# Mutational analysis of a minibinder against a phosphatidylglycerol/phosphatidylinositol transfer protein

The target is a phosphatidylglycerol/phosphatidylinositol transfer protein from leotiomyceta.

Target sequence: MRLTTSPVLILLWSSLAVGFPSMPWSAKDQAPIMQGSKMSVPGENPFNYCFAPDHDILTIKKVDLDPPHPMPGKTLTVNASGTFHEEVAVGSMARIQVKYGLIRLINQEVDLCEQIEAVDMHCPIKKGDMVFLKSIELPKEIPPGKYTVLADVFTEGKDQITCIEAQITF

Starting binder sequence: DEEQEEKIRKIILRFFAELQGAKNDEEVDAIAERARAALRRLKGEEAEEAEELVEQFADWYKKNGLFHRFSFFYFLLLFFKILQ

In silico complex, binder last:
């Protein structure tokens, strides 16, 4: 019987549970306070900033996903807006990390200007306001599990454009 | 610790590679059990999560992967296309 065989185990388990003040919540409502000092990206999305965005070249005004939680085999519509405080030039890079569970499967730097061609954007990206609306079809067969995606975007001179991450469970 | 993460990563990558040769549910289960046994020797929360991942993935593979030519290469490319 896997039942606790002693009150000591119950007390230890209860102590861990009390450490999370948001017990009546969904699986994604709260991040641990110690590690969850990350700010949410504005809008209906699962993204958080990697670190404080105060000096980012891109200020994100909104990112809305429809549906708000990506689903296999469904169209995902991204409605985003923001402000570029500086022109984003050729030579800018993105570091992409993808984890499946805790296992990092992808850790690559890619040319930002090449990657944004897939969404009909071109470098140089002008200073100023930008609106982005795009629909993406997700594959029907996505293995189940917890995926962590991180995109760290920076200029050739290593100035931070933005850094966002998301955890998505399929 | 990074050395343990790398060990876990190698076990998972081998698991994916072996699955590509699996022909039936019995082979999938055998491949998954070998991966889980290796992960059990690596104590810690990360190894436990990896065991659950192997179990869930093997169940998914029996339902879907055996009828499709699962390719680990295409699995990785999936995530390049999802990123914005």

All structures and binding effects described here are computed predictions, not experimental findings.

## The binder's helices and loop

In step 1, with p.Leu13Ile, p.Glu46Phe and p.His68Asn, the binder is expected to bind less tightly than the starting design, which serves as the current lead. The mutations put a β-branched residue in helix 1, an aromatic ring in helix 3 and a small amide in the loop before helix 4. Neither design docks reliably, so contacts cannot explain the difference.

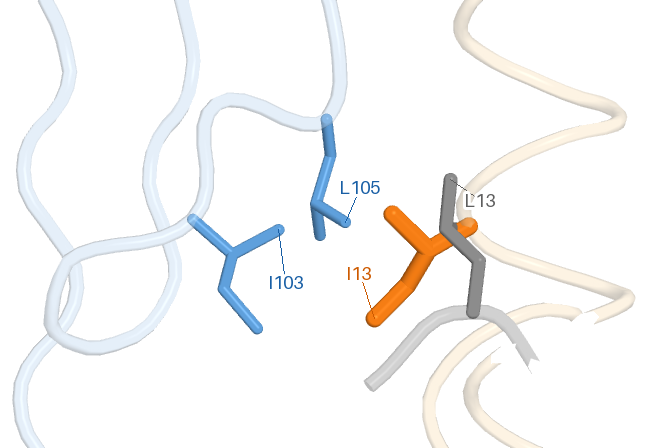
Binder mutation p.Leu13Ile near target Ile103 and Leu105, with the old side chain in gray, the new one in orange and target residues in blue. In every panel, a dashed line is a polar contact in that particular model; the text goes by what most predictions agree on, which may be fewer bonds.

For the binder carrying p.Leu53Phe, p.Phe57Leu and p.Leu76Met in step 2, the predicted association is disfavored relative to the current lead. The aromatic ring effectively moves one turn along helix 3, and helix 4 gains a more flexible side chain. The binding mode remains uncertain.

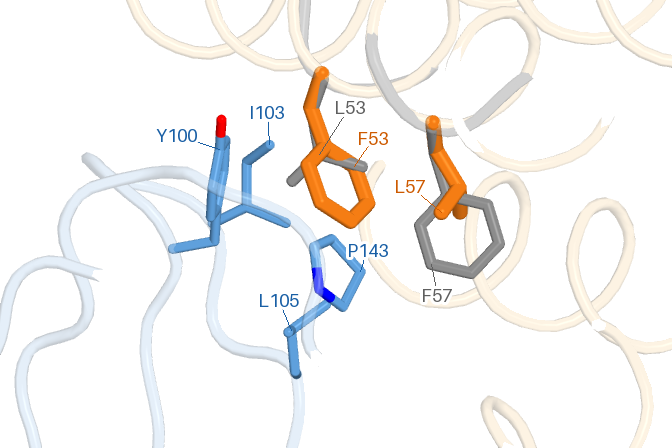
Binder mutations p.Leu53Phe and p.Phe57Leu with target Tyr100, Ile103, Leu105 and Pro143, the old binder overlaid on the new pose.

Step 3 pairs p.Leu53Phe with p.Phe80Tyr, and the modelled complex is likely looser than with the current lead. Both side chains grow, the one in helix 4 by a hydroxyl group. Phe53 recurs from step 2, but it is not tested alone and there are no dependable contacts to implicate it.

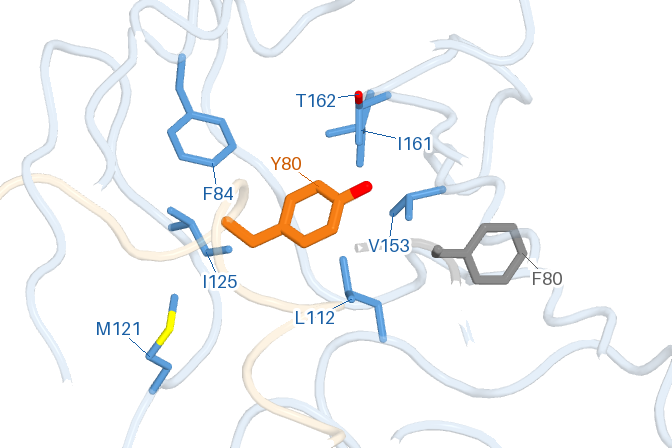
Binder mutation p.Phe80Tyr with target residues including Phe84, Leu112 and Met121, the old binder overlaid on the new pose.

With p.Ile8Phe, p.Trp60Phe, p.Asn64Lys and p.His68Tyr in step 4, the binder is expected to bind more weakly. Helix 1 gains bulk, helix 3 trades an indole for a smaller ring and adds a positive charge, and the loop gains a phenol. The model again settles on no clear orientation.

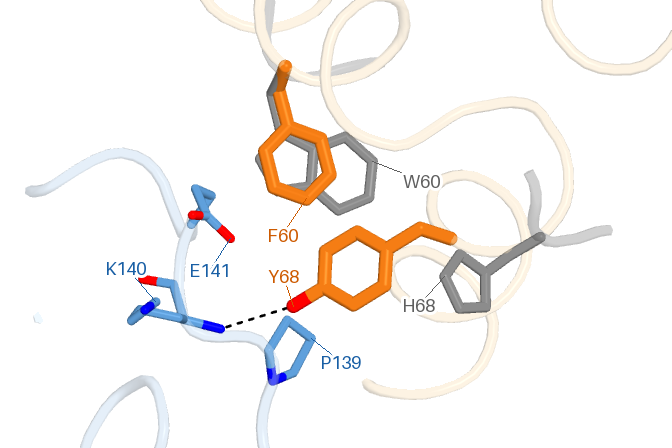
Binder mutations p.Trp60Phe and p.His68Tyr with target Pro139, Lys140 and Glu141, the old binder overlaid on the new pose.

For the binder carrying p.Glu46Asp and p.Leu76Ile in step 5, the computed association is about on par with the current lead. Both mutations are conservative, keeping an acid in helix 3 and an aliphatic group in helix 4. Docking stays unresolved, and neither is retained.

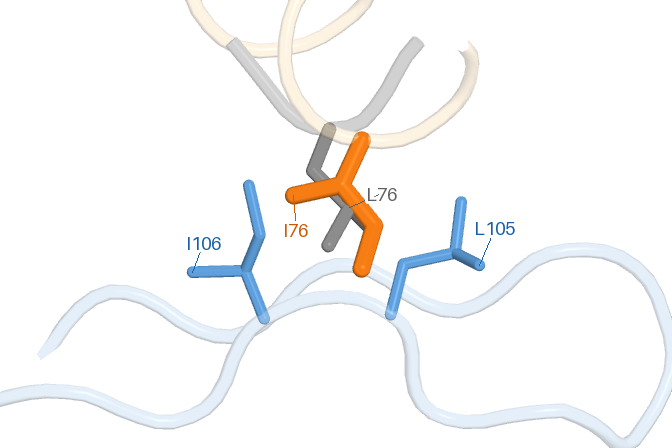
Binder mutation p.Leu76Ile near target Leu105 and Ile106.

Step 6 introduces p.Ile8Pro, p.Glu46Lys and p.Asn64Leu, giving a predicted complex that is likely looser than with the current lead. Proline lacks the amide hydrogen needed for helical hydrogen bonding and may disturb helix 1. Without a trustworthy pose, that effect cannot be separated from the charge reversal and added hydrophobicity in helix 3.

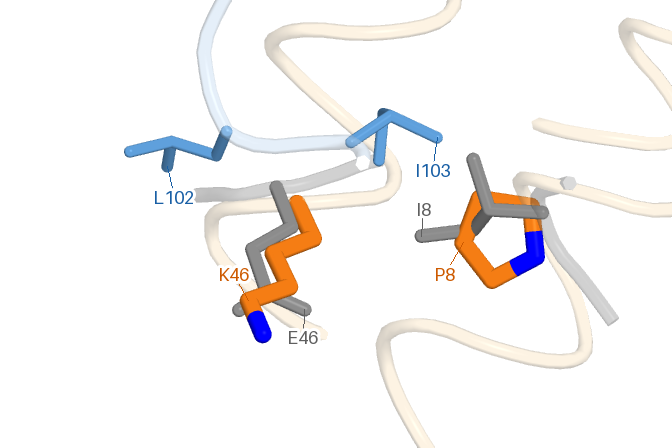
Binder mutations p.Glu46Lys and p.Ile8Pro with target Leu102 and Ile103, the old binder overlaid on the new pose.

With p.Phe16Leu and p.Glu49Asp in step 7, the binder is expected to bind less tightly. Helix 1 loses an aromatic ring and an acid in helix 3 is shortened, but no reliable interface is available to show which matters. The starting design remains the current lead.

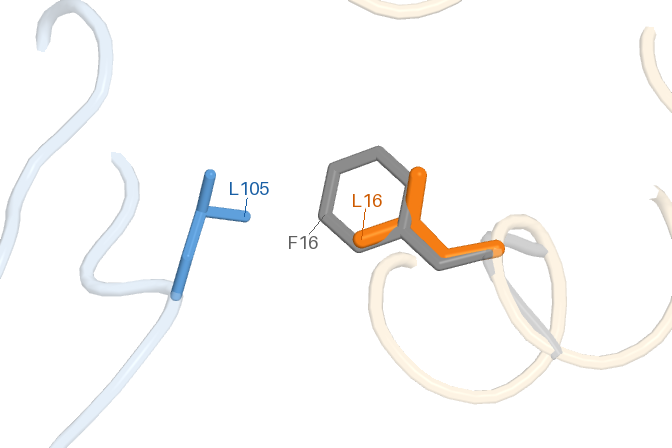
Binder mutation p.Phe16Leu with target Leu105, the old binder overlaid on the new pose.

## The surface around target Tyr100

For the binder carrying p.Glu52Arg and p.Phe57Val in step 8, the predicted association is favored over the current lead, and this design takes its place. A defined pose emerges in which binder Val57, in helix 3, rests against target Tyr100, while binder Arg52 has no persistent partner. A compact side chain may leave room for the tyrosine ring. However, Leu57 brings no such gain alongside the other mutations of step 2, and an indirect role for Arg52 is not excluded.

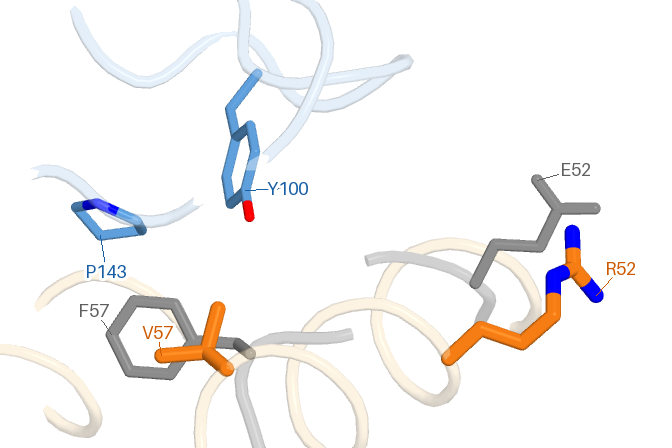
Binder mutations p.Phe57Val and p.Glu52Arg with target Tyr100 and Pro143.

Step 9 introduces p.Phe16Tyr and p.Leu77Ala, and the modelled complex is likely much looser than with the current lead. Binder Phe16 lies against target Tyr100 and Pro143 in the lead, whereas the mutant no longer docks convincingly. A hydroxyl may be costly to bury in this largely nonpolar site. Binder Leu77 has no stable target contact, although truncating it could weaken the binder's own packing.

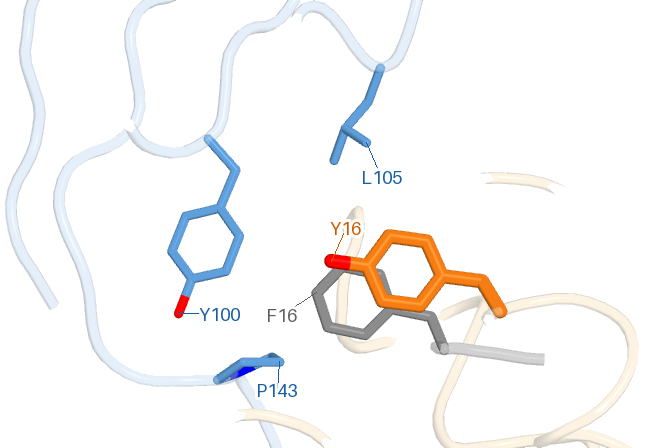
Binder mutation p.Phe16Tyr with target Tyr100, Leu105 and Pro143.

## Helix 4 and the flanking contacts

With p.Ile12Met, p.Leu78Lys and p.Phe80Val in step 10, the binder is expected to bind far more tightly, and it becomes the current lead. In helix 1, binder Ile12 sits against target Leu105, whereas Met12 only grazes Ile103 and Leu105. In helix 4, binder Leu78 contacts target Leu138, Pro139 and Ile142, whereas Lys78 brushes Ile136, Glu137 and Pro139. Binder Val80 gives up the contact of Phe80 with target Gln108.

The pose shifts, bringing binder Ile82 onto target Ile136 while separating binder Phe16 from target Pro143 and binder Phe73 from target Leu9. Since each mutated position makes lighter contact than before, local packing does not explain the gain. A less hydrophobic helix 4 may allow a better overall seating.

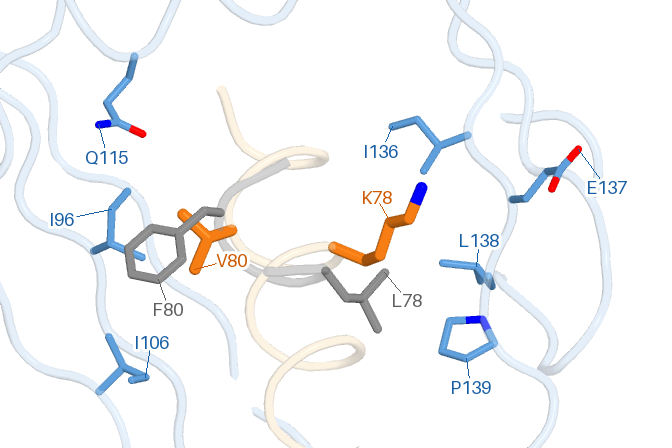
Binder mutations p.Leu78Lys and p.Phe80Val with target residues including Ile106, Ile136, Glu137, Leu138 and Pro139.

For the binder carrying p.Ile8Asn, p.Phe16Trp, p.Phe75Leu and p.Ile82Phe in step 11, the computed association is strongly disfavored relative to the current lead. Binder positions 8 and 16 still meet target Ile103 and Tyr100, respectively, but helix 4 loses contacts as the pose moves. Binder Phe75 lies against target Pro139, Ile142 and Tyr147, and binder Ile82 against target Leu76 and Ile136; neither replacement engages the target consistently. Leucine may lack the broad face needed to span the first patch, although none of these mutations is isolated.

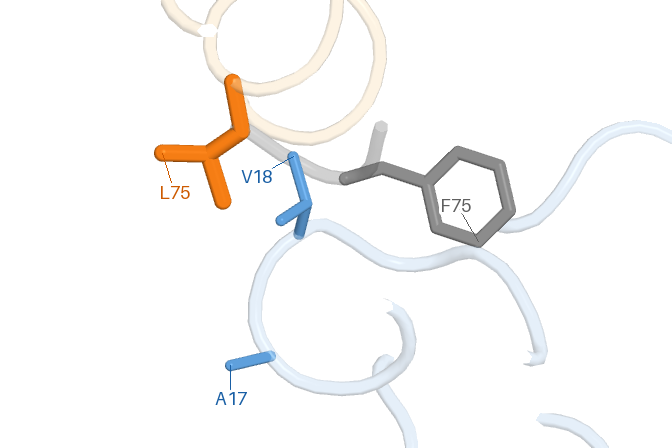
Binder mutation p.Phe75Leu with target Ala17 and Val18, the old binder overlaid on the new pose.

Step 12 introduces p.Glu46Leu and p.Phe79Lys, and the predicted complex is likely tighter than with the current lead, so both are carried forward. Binder Glu46 only skims target Leu102 and Ile103, whereas Leu46 packs against them. An aliphatic group plausibly suits this nonpolar loop and strand edge. Hydrophobicity alone may not suffice, since Phe46 belongs to the unfavorable set in step 1.

Binder position 79 leaves target Tyr147, Val149 and Phe170 and, as lysine, lies along Thr5, Ser6 and Leu9 near the target's N-terminus. In the altered pose, binder Gln56 hydrogen-bonds to target Tyr100, and binder Phe72 gains contact with target Ile142 as binder Phe75 loses it. Binder Glu45 and Ile82 also release target Leu102 and Ile136, respectively.

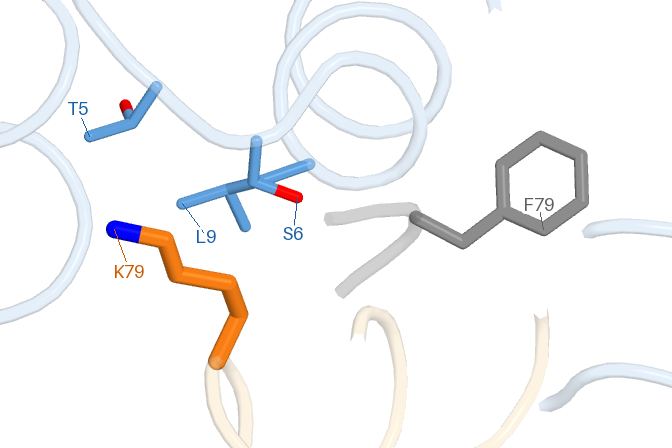
Binder mutation p.Phe79Lys with target Thr5, Ser6 and Leu9, the old binder overlaid on the new pose.

With p.Leu53Phe, p.Leu66Arg, p.Phe72Lys and p.Lys79Gln in step 13, the binder is expected to bind far less tightly than the current lead. Binder Phe72 packs against target Ile142, Pro143 and Tyr147, whereas Lys72 only brushes Pro139 and Glu141. Binder Arg66 exchanges the contact of Leu66 with target Glu141 for a glancing one with Lys140. Binder Gln79 keeps only target Thr5, while binder Phe53 reaches target Ile103 as well as Tyr100.

The binder reorients, with its Glu49 meeting target Gly101 and hydrogen-bonding to the Leu102 backbone, and its Arg69 meeting target Glu141. Meanwhile, binder Ile8, Leu13 and Phe16 detach from target Ile103, Leu105 and Tyr100, respectively. The new contacts apparently cannot offset the nonpolar packing lost from helices 1 and 4.

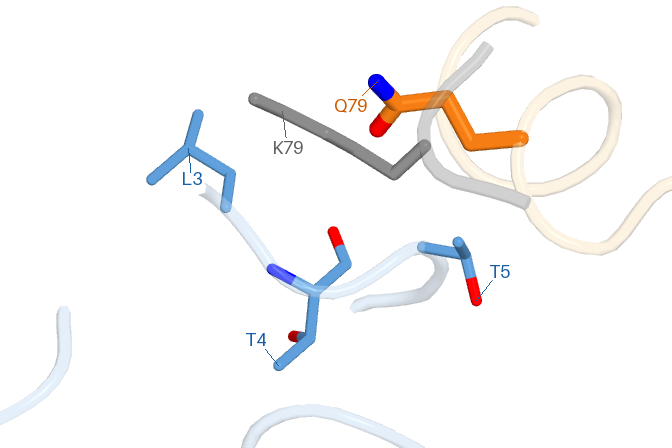
Binder mutation p.Lys79Gln with target Leu3, Thr4 and Thr5, the old binder overlaid on the new pose.

## The target strand from Ile103 to Ile106

For the binder carrying p.Arg9Gln and p.Leu83Asn in step 14, the predicted association is roughly on par with the current lead, which stays in place. Like arginine, binder Gln9 lies against target Leu105 and hydrogen-bonds to its backbone, suggesting that this contact does not require a charge. Binder position 83 has no lasting target contact in either form, and binder Lys79 loses touch with target Ser6.

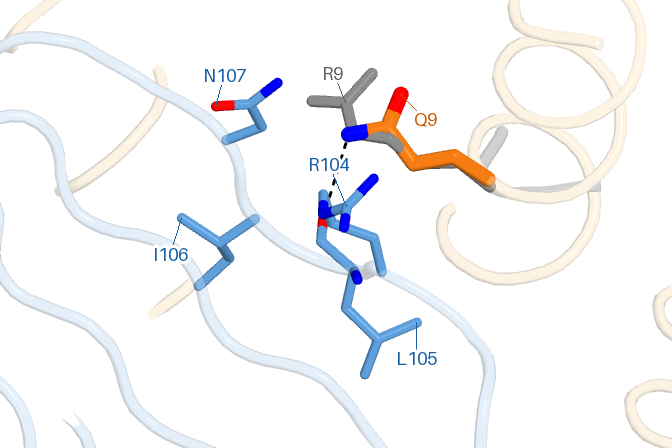
Binder mutation p.Arg9Gln with target Arg104, Leu105, Ile106 and Asn107.

Step 15 combines p.Arg9Gln, p.Ser71Asn, p.Leu77Met and p.Leu83Asn, and the modelled complex is likely tighter than with the current lead, so all are retained. Binder Gln9 again preserves the bond to the target Leu105 backbone, and binder Glu5 now lies against target Arg104. Comparison with step 14 points to Asn71, Met77 or both, at least in this background. Their own contacts do not explain the gain: binder Asn71, like Asn83, has no consistent partner, and Met77 touches target Ile106 more lightly than leucine does.

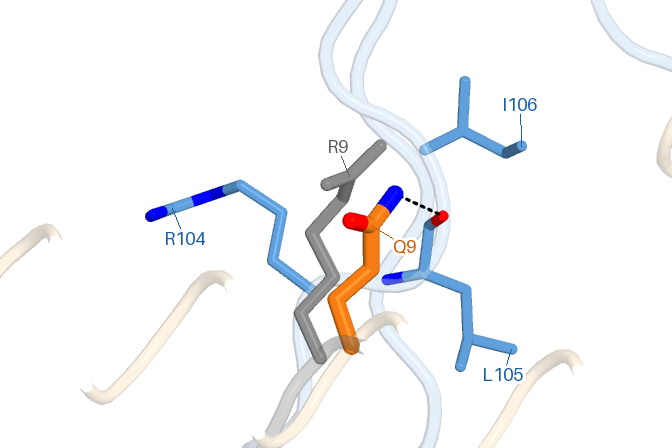
Binder mutation p.Arg9Gln with target Arg104, Leu105 and Ile106.

With p.Ala50Val and p.Leu53Asn in step 16, the binder is expected to bind far less tightly than the current lead. These helix 3 positions still contact target Ile103 and Tyr100, respectively, but the pose changes. Binder Glu5 loses its packing and salt bridge with target Arg104. Binder Gln9 moves onto target Ile103, and its hydrogen bond slips from the backbone of Leu105 to that of Arg104. Extra bulk at position 50 or a polar amide against the tyrosine ring may push the binder out of register.

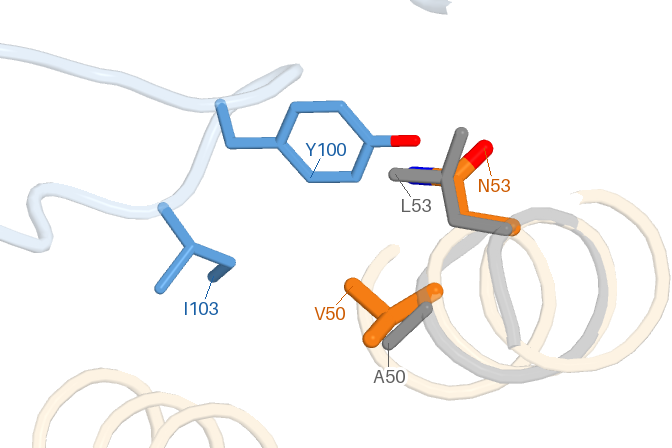
Binder mutations p.Leu53Asn and p.Ala50Val with target Tyr100 and Ile103, the old binder overlaid on the new pose.

## Requirements of the interface

The best design overall is that of step 15, which also carries the mutations from steps 8, 10 and 12. It is predicted to bind far better than the starting design, through a confidently modelled interface.

Final binder sequence: DEEQEEKIQKIMLRFFAELQGAKNDEEVDAIAERARAALRRLKGELAEEAERLVEQVADWYKKNGLFHRFNFFYFLMKKVKINQ

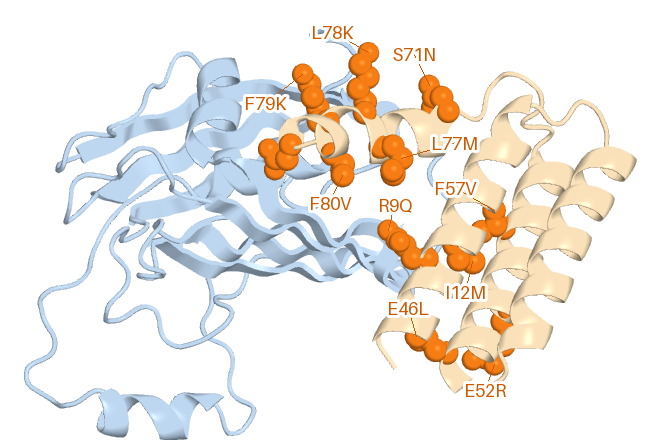
The whole final complex, with the target in pale blue, the binder in pale orange and side chains that differ from the start as orange spheres.

The predictions favor mainly aliphatic coverage of the target from Tyr100 to Ile106. Binder Leu53 and Val57 meet target Tyr100, while binder Leu46, Glu49, Ala50 and Ile8 cover target Leu102 and Ile103. Binder Met12, Leu13, Leu76 and Val80 continue across target Leu105 and Ile106. Polar contacts appear to set the register: binder Glu5 forms a salt bridge with target Arg104, and binder Gln9 and Gln56 hydrogen-bond to the backbone of target Leu105 and Pro144, respectively.

Around the proline-rich target segment from Pro139 to Tyr147, the models favor aromatic side chains, supplied by binder Phe16, Trp60, Phe70, Phe72 and Phe75, with Leu66 alongside. Helix 4 need not be uniformly hydrophobic, as the favored design has lysine at positions 78 and 79, the latter against target Ser6 and Leu9.

Because every step combines mutations, the cautions for individual positions are inferences. The predictions argue against replacing binder Phe16 with leucine, tyrosine or tryptophan, changing Leu53 to phenylalanine or asparagine, enlarging Ala50, placing a positive charge at position 66 or 72, or removing the ring at position 75.